# Substitutions in a minibinder against a DUF4625 protein

The target is a DUF4625 domain-containing protein from Bacteroidales.

Target sequence: MKRNTIYSIMLLCALSACSGSDDEEQKDMQQPVISEQGITANPIDCQQYHRGDVIPFHYVMTDDQELGAYNIEIHNNFDHHTHSTTATECPMDAQKDPKNPWVYNRDFSIPSGQRTYDARHDIQIPTDIDPGDYHFMIRLTDRAGWQQLHAVAIKIVE

Starting minibinder sequence: MTKEELVELYKENPREFWEYVDEIGIAIVLFMLDEDEFELVQYFSKEYGLKPREALEAAIEYLLAQ

A model of the two together, with the target as the first chain:
């Protein structure tokens, strides 16, 4: 009896799953977190830099189990596009076509076994790139591959 | 292997694609995506509660259907 067998198996599996399954708790806290907790984070929305400055990148990353890796990607926003995590209306320069925009993209590993990681990097802004509005994108995965994104609007001036 | 080569592998031999993902780690594959593609994976993960592999698969299938 296929239907009766399926119901019996599903009932037993549901009882096992409901009896304190760690999968349900992990499902509620699956994505890692990109956090400003306990620090002065950098960059923050509407942060301004000069060409040639060093960005003192600092965020705290957390996960309920184990962190994996993160990525920092910076691209121009001269066309005034948006990302799903854009938070603040920052004053923007007039739209323009890029001529020599800054492009930055780096992957970083987090040592195994960590649930909290204090991520710090000195990021050199080149002196010869287009000034203007940029997006600073932080992408984070935990060990299992759950993902988080934090987008920051920044401005690079002369 | 490039993102374009991985897309072709997915189309031609999904089993080998997932074996490669398992070998190198899903984070490496996820960081090959551009920002909009990464956001799409996150969308499926958050909105549908899909596990990382299923969220990546859903994003790939959506993009290929465009």
């Amino acid at each position: 009896m296929k239907r009766n067998t399926i119901y019996s198996i599903m009932l037993l599996c549901a009882l096992s799953a409901c009896s304190g399954s760690d999968d349900e708790e992990q499902k509620d806290m699956q994505q890692p977190v990109i956090s400003e907790q306990g620090i002065t984070a950098n960059p923050i929305d509407c942060q301004q830099y000069h060409r040639g400055d060093v960005i003192p990148f600092h965020y705290v990353m957390t996960d309920d189990q184990e962190l994996g890796a993160y990525n920092i990607e910076i691209h121009n926003n001269f066309d005034h596009h948006t990302h799903s995590t854009t938070a603040t209306e920052c004053p923007m320069d007039a739209q323009k076509d890029p001529k020599n925009p800054w492009v930055y993209n780096r992957d970083f590993s987090i040592p195994s076994g960590q649930r909290t990681y204090d991520a710090r990097h000195d990021i050199q802004i080149p002196t010869d790139i287009d000034p203007g509005d940029y997006h600073f994108m932080i992408r984070l995965t935990d060990r299992a591959g759950w993902q988080q994104l934090h987008a920051v609007a920044i401005k690079i001036v002369e | 292997m490039t993102k374009e080569e991985l897309v072709e592998l997915y189309k031609e031999n999904p089993r080998e694609f997932w074996e490669y993902v398992d070998e190198i780690g899903i984070a490496i594959v996820l960081f090959m995506l551009d920002e909009d593609e990464f956001e799409l994976v996150q969308y499926f993960s958050k909105e549908y509660g899909l596990k990382p592999r299923e969220a990546l698969e859903a994003a790939i299938e959506y993009l290929l259907a465009q």

Every structure and every effect on binding described here is predicted by computation rather than measured.

1. The first variant carries P52R. The binder's Pro52, in helix 5, rests against Ala144, Gly145 and Trp146 of the target. Predicted binding is far weaker, and the arginine variant cannot be placed on the target with confidence. A compact, rigid proline probably fits this turn in the target better than a long, charged side chain. The starting design remains the parent sequence, the one from which the next variant is made.

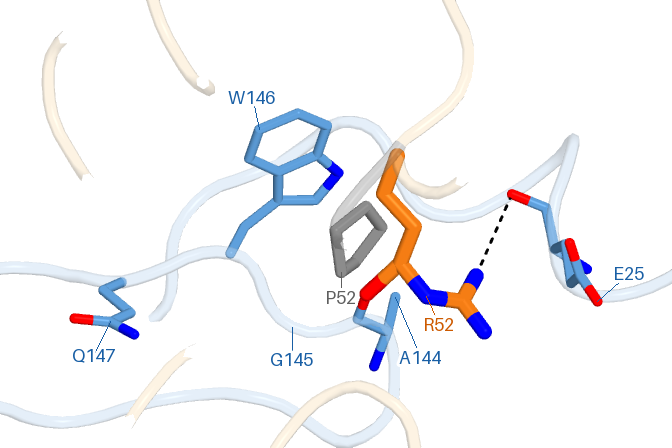
P52R near target Ala144, Gly145 and Trp146, with the old side chain in gray, the new one in orange and target residues in blue. Dashes in these pictures mark polar contacts in a single prediction; a bond that most other predictions lack is treated as absent in the text.

2. F38A+E39M alters helix 4, where Phe38 lies against target Arg139 and Gln147, and Glu39 hydrogen-bonds to target His83 and touches Leu149. The variant comes out behind in the prediction. Ala38 retains only the Arg139 contact, Met39 only the Leu149 contact, and the binder shifts. The loss of either the aromatic surface or the hydrogen bond could be responsible.

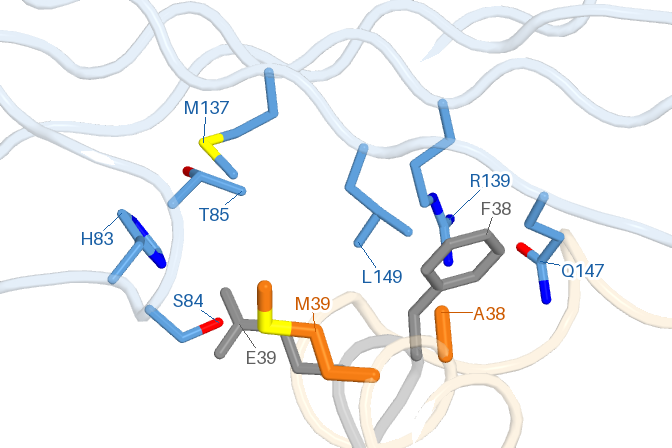
F38A+E39M with target His83, Arg139, Gln147 and Leu149.

3. S45F+K51R changes two binder residues near target Trp146: Ser45 in helix 4 packs against it, and Lys51 in the following loop grazes it. Computed binding goes down sharply, and no reliable complex emerges. Phenylalanine may be too large for the space that serine occupies, although its effect cannot be separated from that of K51R.

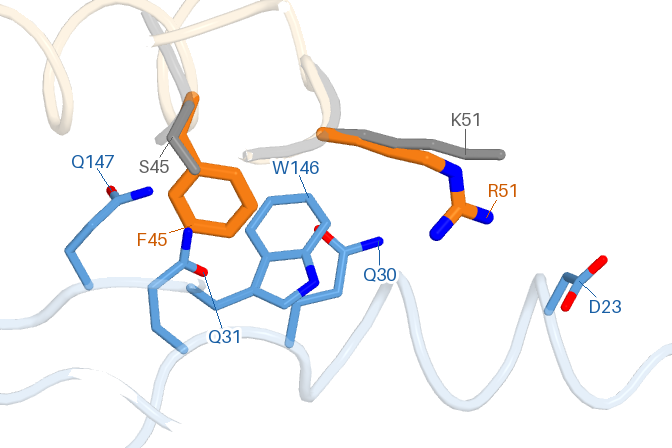
S45F+K51R with target Gln31, Trp146 and Gln147.

4. In S45T+K46H, the residues replaced are Ser45, against target Trp146, and its helix 4 neighbor Lys46, against target Gln31. This variant is predicted to bind better. Both contacts survive, and both new side chains hydrogen-bond to target Gln147, with His46 reaching its backbone. Binder Ile26 also meets target Gly145, while Val41 and Gln42 each give up a contact with Gln147. The new hydrogen bonds to this strand plausibly outweigh those losses. Both substitutions enter the parent sequence.

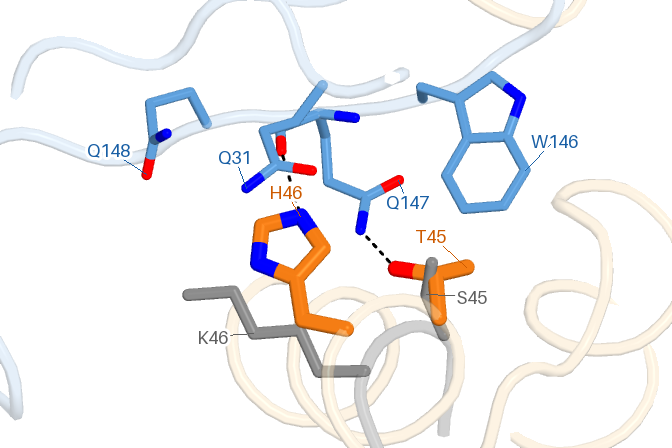
S45T+K46H with target Gln31, Trp146, Gln147 and Gln148.

5. E35G+Y48H acts on opposite ends of helix 4. Glu35 touches target His83 but lies near the like charge of target Glu73, and Tyr48 only brushes target Cys18. The variant falls far behind in the prediction. Gly35 scarcely reaches target Arg139, His48 has no lasting partner, and helix 3 loses contacts with target Ala69 and Thr141. Any relief of charge repulsion may be outweighed by glycine's tendency to loosen a helix, though Y48H could also contribute.

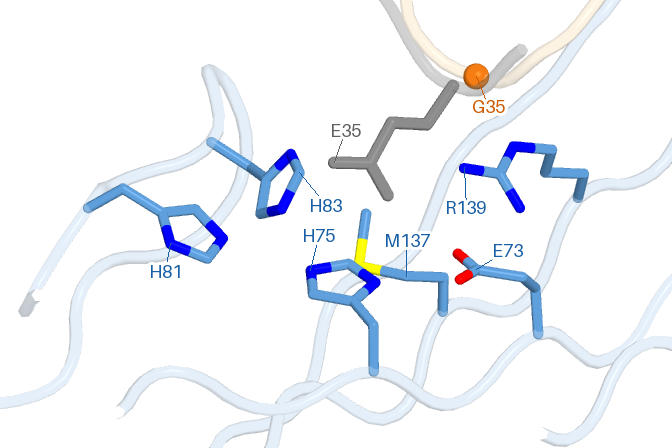
E35G with target Glu73, His83, Met137 and Arg139.

6. L30V+H46N shortens two side chains. Leu30 in helix 3 covers target Thr141 and Gly145, while His46 touches target Gln31 and hydrogen-bonds to the Gln147 backbone. Predicted binding is much weaker. Asn46 bonds to Gln31 instead, Val30 makes no consistent contact, and the binder moves, losing backbone hydrogen bonds to target Thr141 and Arg139. Both replacements may simply lack the reach of the originals.

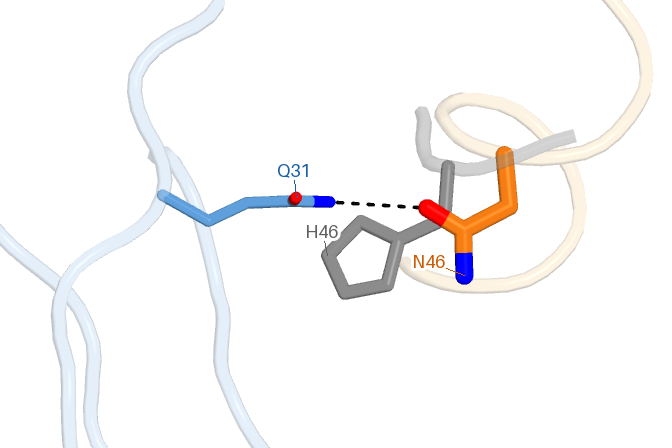
H46N beside target Gln31.

7. L33Y lies in the loop between helices 3 and 4, where Leu33 hydrogen-bonds through its backbone to target Arg139. The variant is predicted to bind far worse. Tyr33 keeps that bond and helix 4 gains contacts, but helix 3 loses interactions with target Gly68, Ala69 and Thr141. A side chain can matter without touching the target, here perhaps by setting how the two helices sit together.

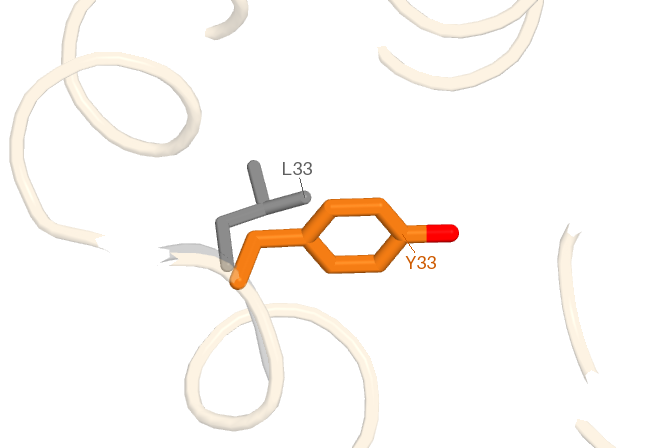
L33Y in the binder, with no target residue close enough to be drawn.

8. Q42H+Y62W replaces Gln42 in helix 4, which leans on target Gln147, and Tyr62 in helix 5, which has no regular target contact. Computed binding drops steeply. His42 adds hydrogen bonds to target Gln31 and Gln147, and Trp62 meets target Met1 and Ile9, but helix 3 loses contacts with target Ala69, Thr141 and Gly145. The additions apparently cannot make up for a poorer fit of that helix.

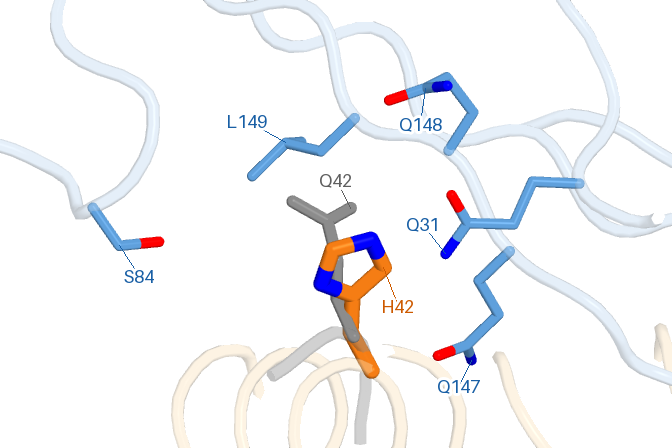
Q42H with target Gln31, Gln147 and Gln148.

9. F31L changes a helix 3 residue that spreads across target Ala69, Tyr70, Asn71, Asp107, Arg139 and Thr141. The variant comes out ahead in the prediction. Leu31 keeps all these partners except Asp107, while binder Ile28 leaves Ala69 and His46 loses its bond to target Gln147. The contacts alone do not explain the gain, but a smaller hydrophobic side chain may settle more easily onto these strands. F31L joins the parent sequence.

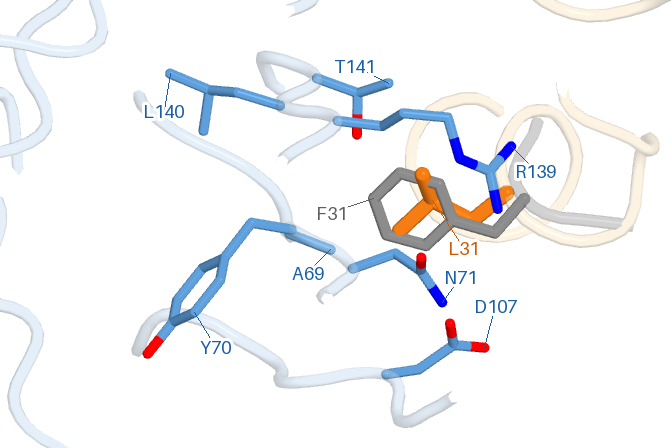
F31L with target Ala69, Tyr70, Asn71, Asp107, Arg139 and Thr141.

10. T45Y+Y48V returns to helix 4, where Thr45 sits against target Trp146 and Tyr48 makes no sustained contact. Predicted binding is far weaker, and the binder's position becomes uncertain. As with phenylalanine in variant 3, an aromatic ring at position 45 probably crowds Trp146, although each of these variants carries a second substitution.

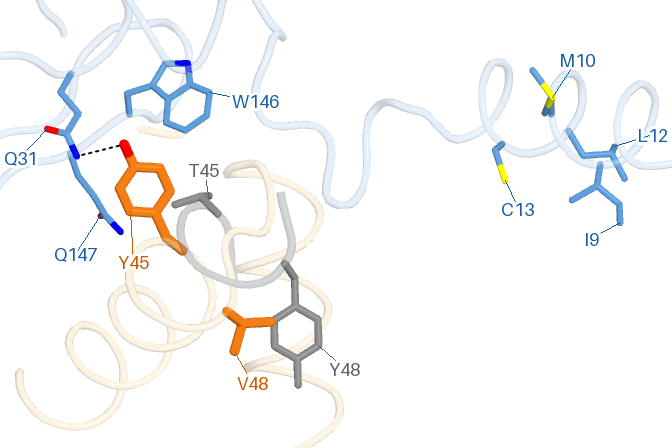
T45Y+Y48V with target residues including Gln31, Trp146 and Gln147.

11. A27Y+F38Q involves both helices 3 and 4. Ala27 touches target Gly68 and Thr141 and bonds to the latter through its backbone. Phe38 contacts target Arg139, Thr141, Gln147 and Leu149. The pair is predicted to bind much worse. Tyr27 hydrogen-bonds to target Arg143 and Gln38 to Gln147, but the binder is displaced and its Leu31 parts from target Asn71, Arg139 and Thr141. Bulk at position 27 may prop helix 3 away, or glutamine may be a poor substitute for the ring at 38.

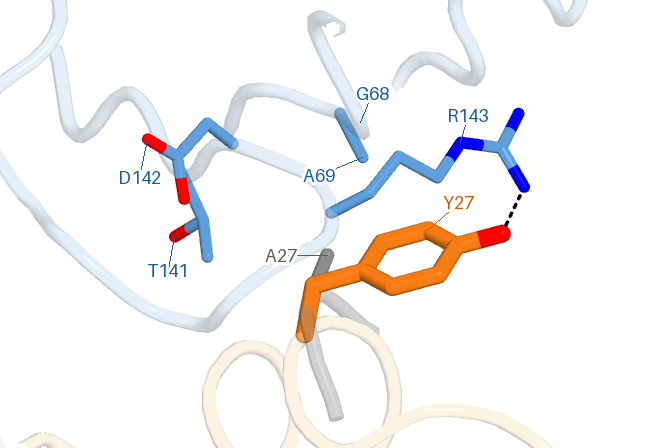
A27Y with target Gly68, Ala69, Thr141 and Arg143.

12. V41S+E61N replaces Val41 in helix 4, which packs against target Gln147, and Glu61 in helix 5, which has no stable target partner. Computed binding goes down by a wide margin. Ser41 hydrogen-bonds to Gln147, but the binder settles differently and helix 3 loses contacts with target Thr141 and Arg139. Nonpolar packing at position 41 seems more useful than the new bond, though an indirect effect of E61N remains possible.

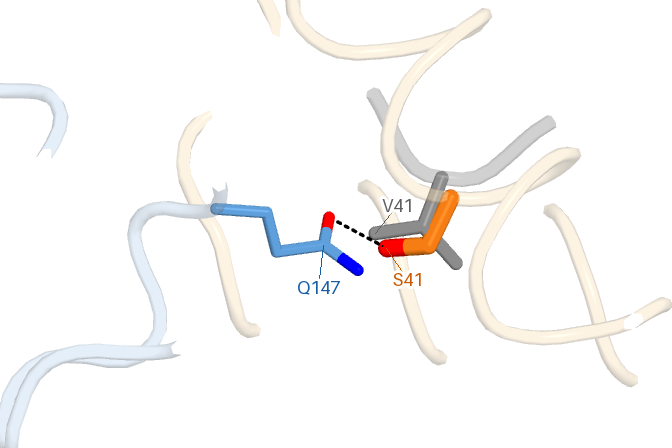
V41S beside target Gln147.

13. Q42S shortens Gln42, which in the present parent sequence both packs against target Gln147 and hydrogen-bonds to its backbone. The prediction puts this variant far behind. Ser42 bonds to Gln147 through its own backbone but offers no packing, and as the binder shifts, Leu31 leaves target Arg139 and Thr141. Position 42 probably needs enough side chain to support the helix against the strand.

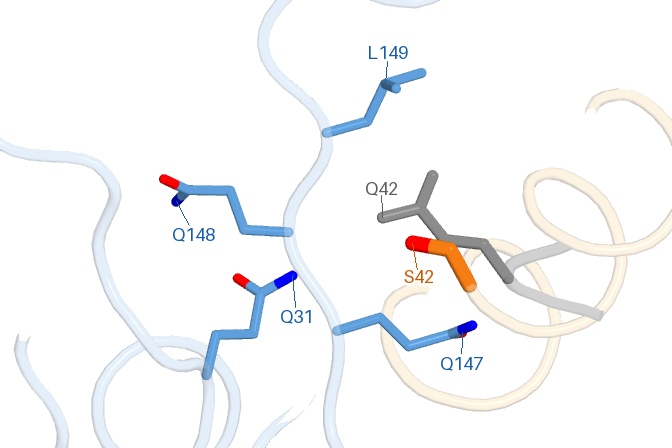
Q42S with target Gln31, Gln147, Gln148 and Leu149.

14. L33K+Y48G changes the loop residue Leu33, whose backbone bonds to target Arg139, and Tyr48, which has no persistent target contact. Predicted binding weakens greatly. The Arg139 bond disappears, Gly48 only skims target Ala14 and Cys18, and the binder moves, taking Leu31 and Phe38 off target Thr141. Lysine may disturb the loop, as tyrosine perhaps does, and glycine may loosen the end of helix 4.

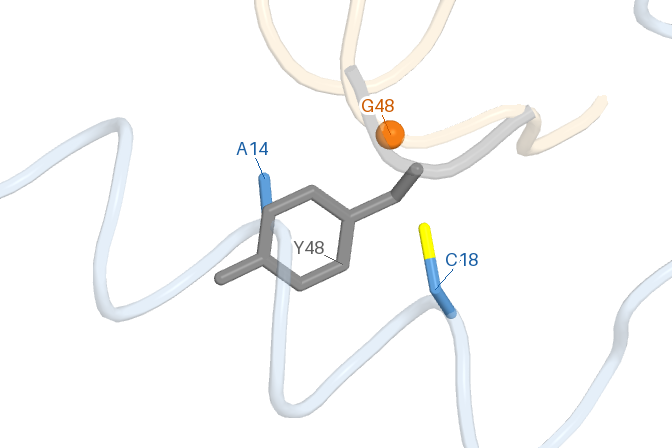
Y48G with target Ala14 and Cys18.

15. I26F enlarges a helix 3 residue that lightly touches target Arg143, Ala144 and Gly145. The variant is predicted to bind worse. Phe26 packs more fully against Ala144 and Gly145, but the binder changes position, and its Ala27 and Phe38 both lose target Thr141. Closer contact with the turn appears to come at the expense of the adjoining strand.

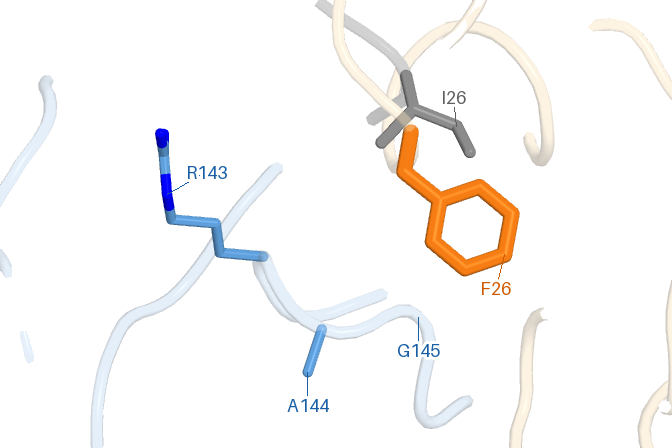
I26F with target Arg143, Ala144 and Gly145.

16. L31E+A58L replaces Leu31, which lies on target Ala69, Tyr70, Asn71, Arg139 and Thr141, and Ala58 in helix 5, which makes no regular contact. Computed binding falls sharply, with no dependable placement of the binder. Burying a carboxylate where leucine and phenylalanine both fit is likely to be costly, even with Arg139 nearby. The larger Leu58 could also disturb the binder's fold.

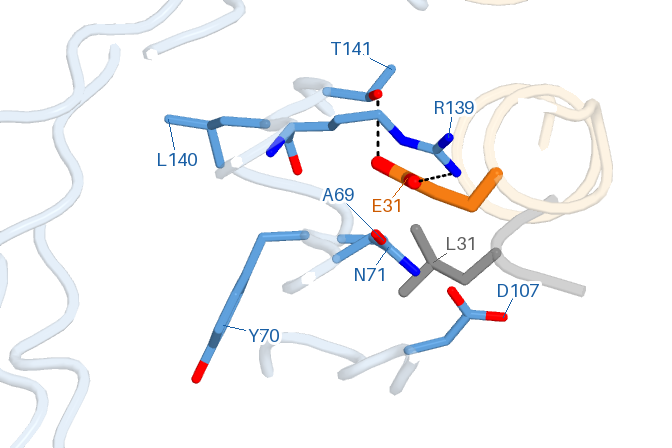
L31E with target Ala69, Asn71, Asp107, Arg139 and Thr141.

17. F38Y+G49N adds a hydroxyl to Phe38, whose ring meets target Arg139, Thr141, Gln147 and Leu149, and replaces Gly49, a loop residue without a lasting target contact. Predicted binding is weaker. Tyr38 hydrogen-bonds to target Thr141 and the Leu140 backbone but no longer packs against Thr141 or Leu149, and Asn49 finds no partner. The binder shifts, and although its Glu39 gains a salt bridge to Arg139, helix 3 loses contacts with Thr141 and Arg139. Accommodating the hydroxyl may force this movement, though G49N is not ruled out.

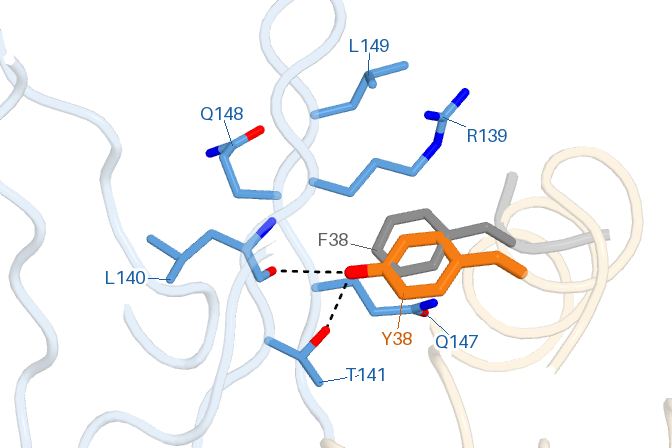
F38Y with target Arg139, Leu140, Thr141 and Gln147.

18. T45N exchanges Thr45, which rests on target Trp146, for another polar residue of similar size. The variant comes out far behind in the prediction. Asn45 still touches Trp146, but the binder is repositioned and its Ala27 no longer packs against target Gly68 or Thr141. The local contact does not account for so large an effect; the planar amide may seat the helix differently from a compact serine or threonine.

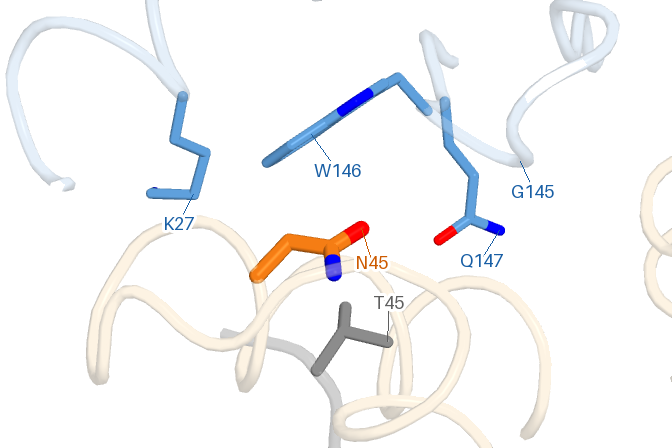
T45N with target Gly145, Trp146 and Gln147.

19. Q42V+H46R changes residues one turn apart in helix 4. Gln42 packs against target Gln147 and bonds to its backbone, whereas His46 has no consistent contact in this parent sequence. Computed binding goes up. Val42 preserves the packing, and Arg46 hydrogen-bonds to the Gln147 backbone and to target Gln148. Valine plausibly supplies the support that serine lacks while the long arginine takes over the hydrogen bonding, but neither is tested alone. Both are carried forward.

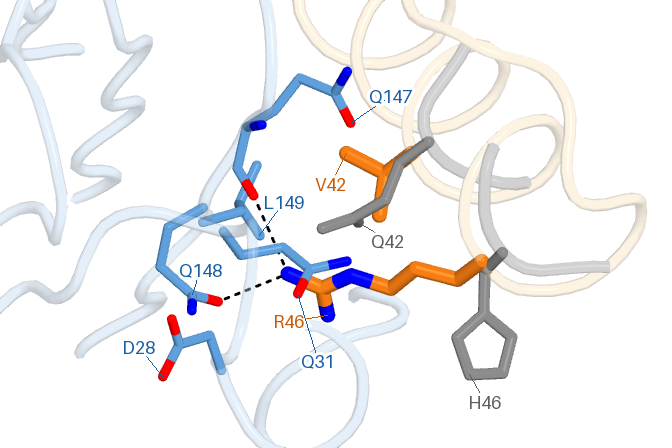
Q42V+H46R with target Gln31, Gln147 and Gln148.

Variant 19 is the best design overall and differs from the start by F31L+Q42V+S45T+K46R. It is predicted to bind far better than the starting design, and its interface is modelled with confidence.

Final sequence: MTKEELVELYKENPREFWEYVDEIGIAIVLLMLDEDEFELVVYFTREYGLKPREALEAAIEYLLAQ

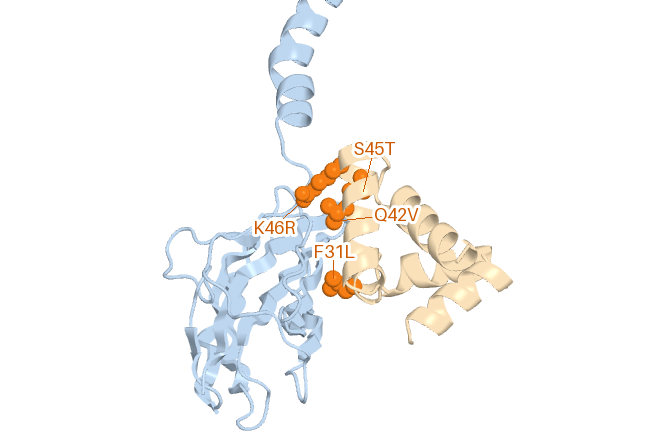
The whole final complex, with the target in pale blue, the binder in pale orange and the side chains that differ from the start as orange spheres.

The predictions favor a binder that holds helix 3 against target Gly68 to Asn71, Arg139 and Thr141 while helix 4 follows target Trp146 to Leu149. In helix 3 this means modest nonpolar side chains: isoleucine at 26, a small alanine at 27, and leucine at 30 and 31. Leucine is also preferred at loop position 33, whose backbone bonds to target Arg139, and proline at 52, against target Ala144 to Trp146.

In helix 4, the favored pattern is phenylalanine at 38 over target Arg139, Thr141 and Gln147, with valines at 41 and 42 against Gln147. Polar residues flank this patch. Glutamates at 35 and 39 hydrogen-bond to the target loop around His83, a compact threonine at 45 fits beside target Trp146, and a long donor, arginine at 46, reaches target Gln147 and Gln148.

The predictions disfavor aromatic rings at binder positions 26 and 33, serine at 42, asparagine at 45 and arginine at 52. Paired substitutions suggest, less firmly, avoiding bulk at 27 and 45, charge at 31, small or polar replacements at 38, and glycine within helix 4. Added hydrogen bonds or peripheral contacts generally bring no predicted benefit when helix 3 loses its hold on target Thr141 or Arg139.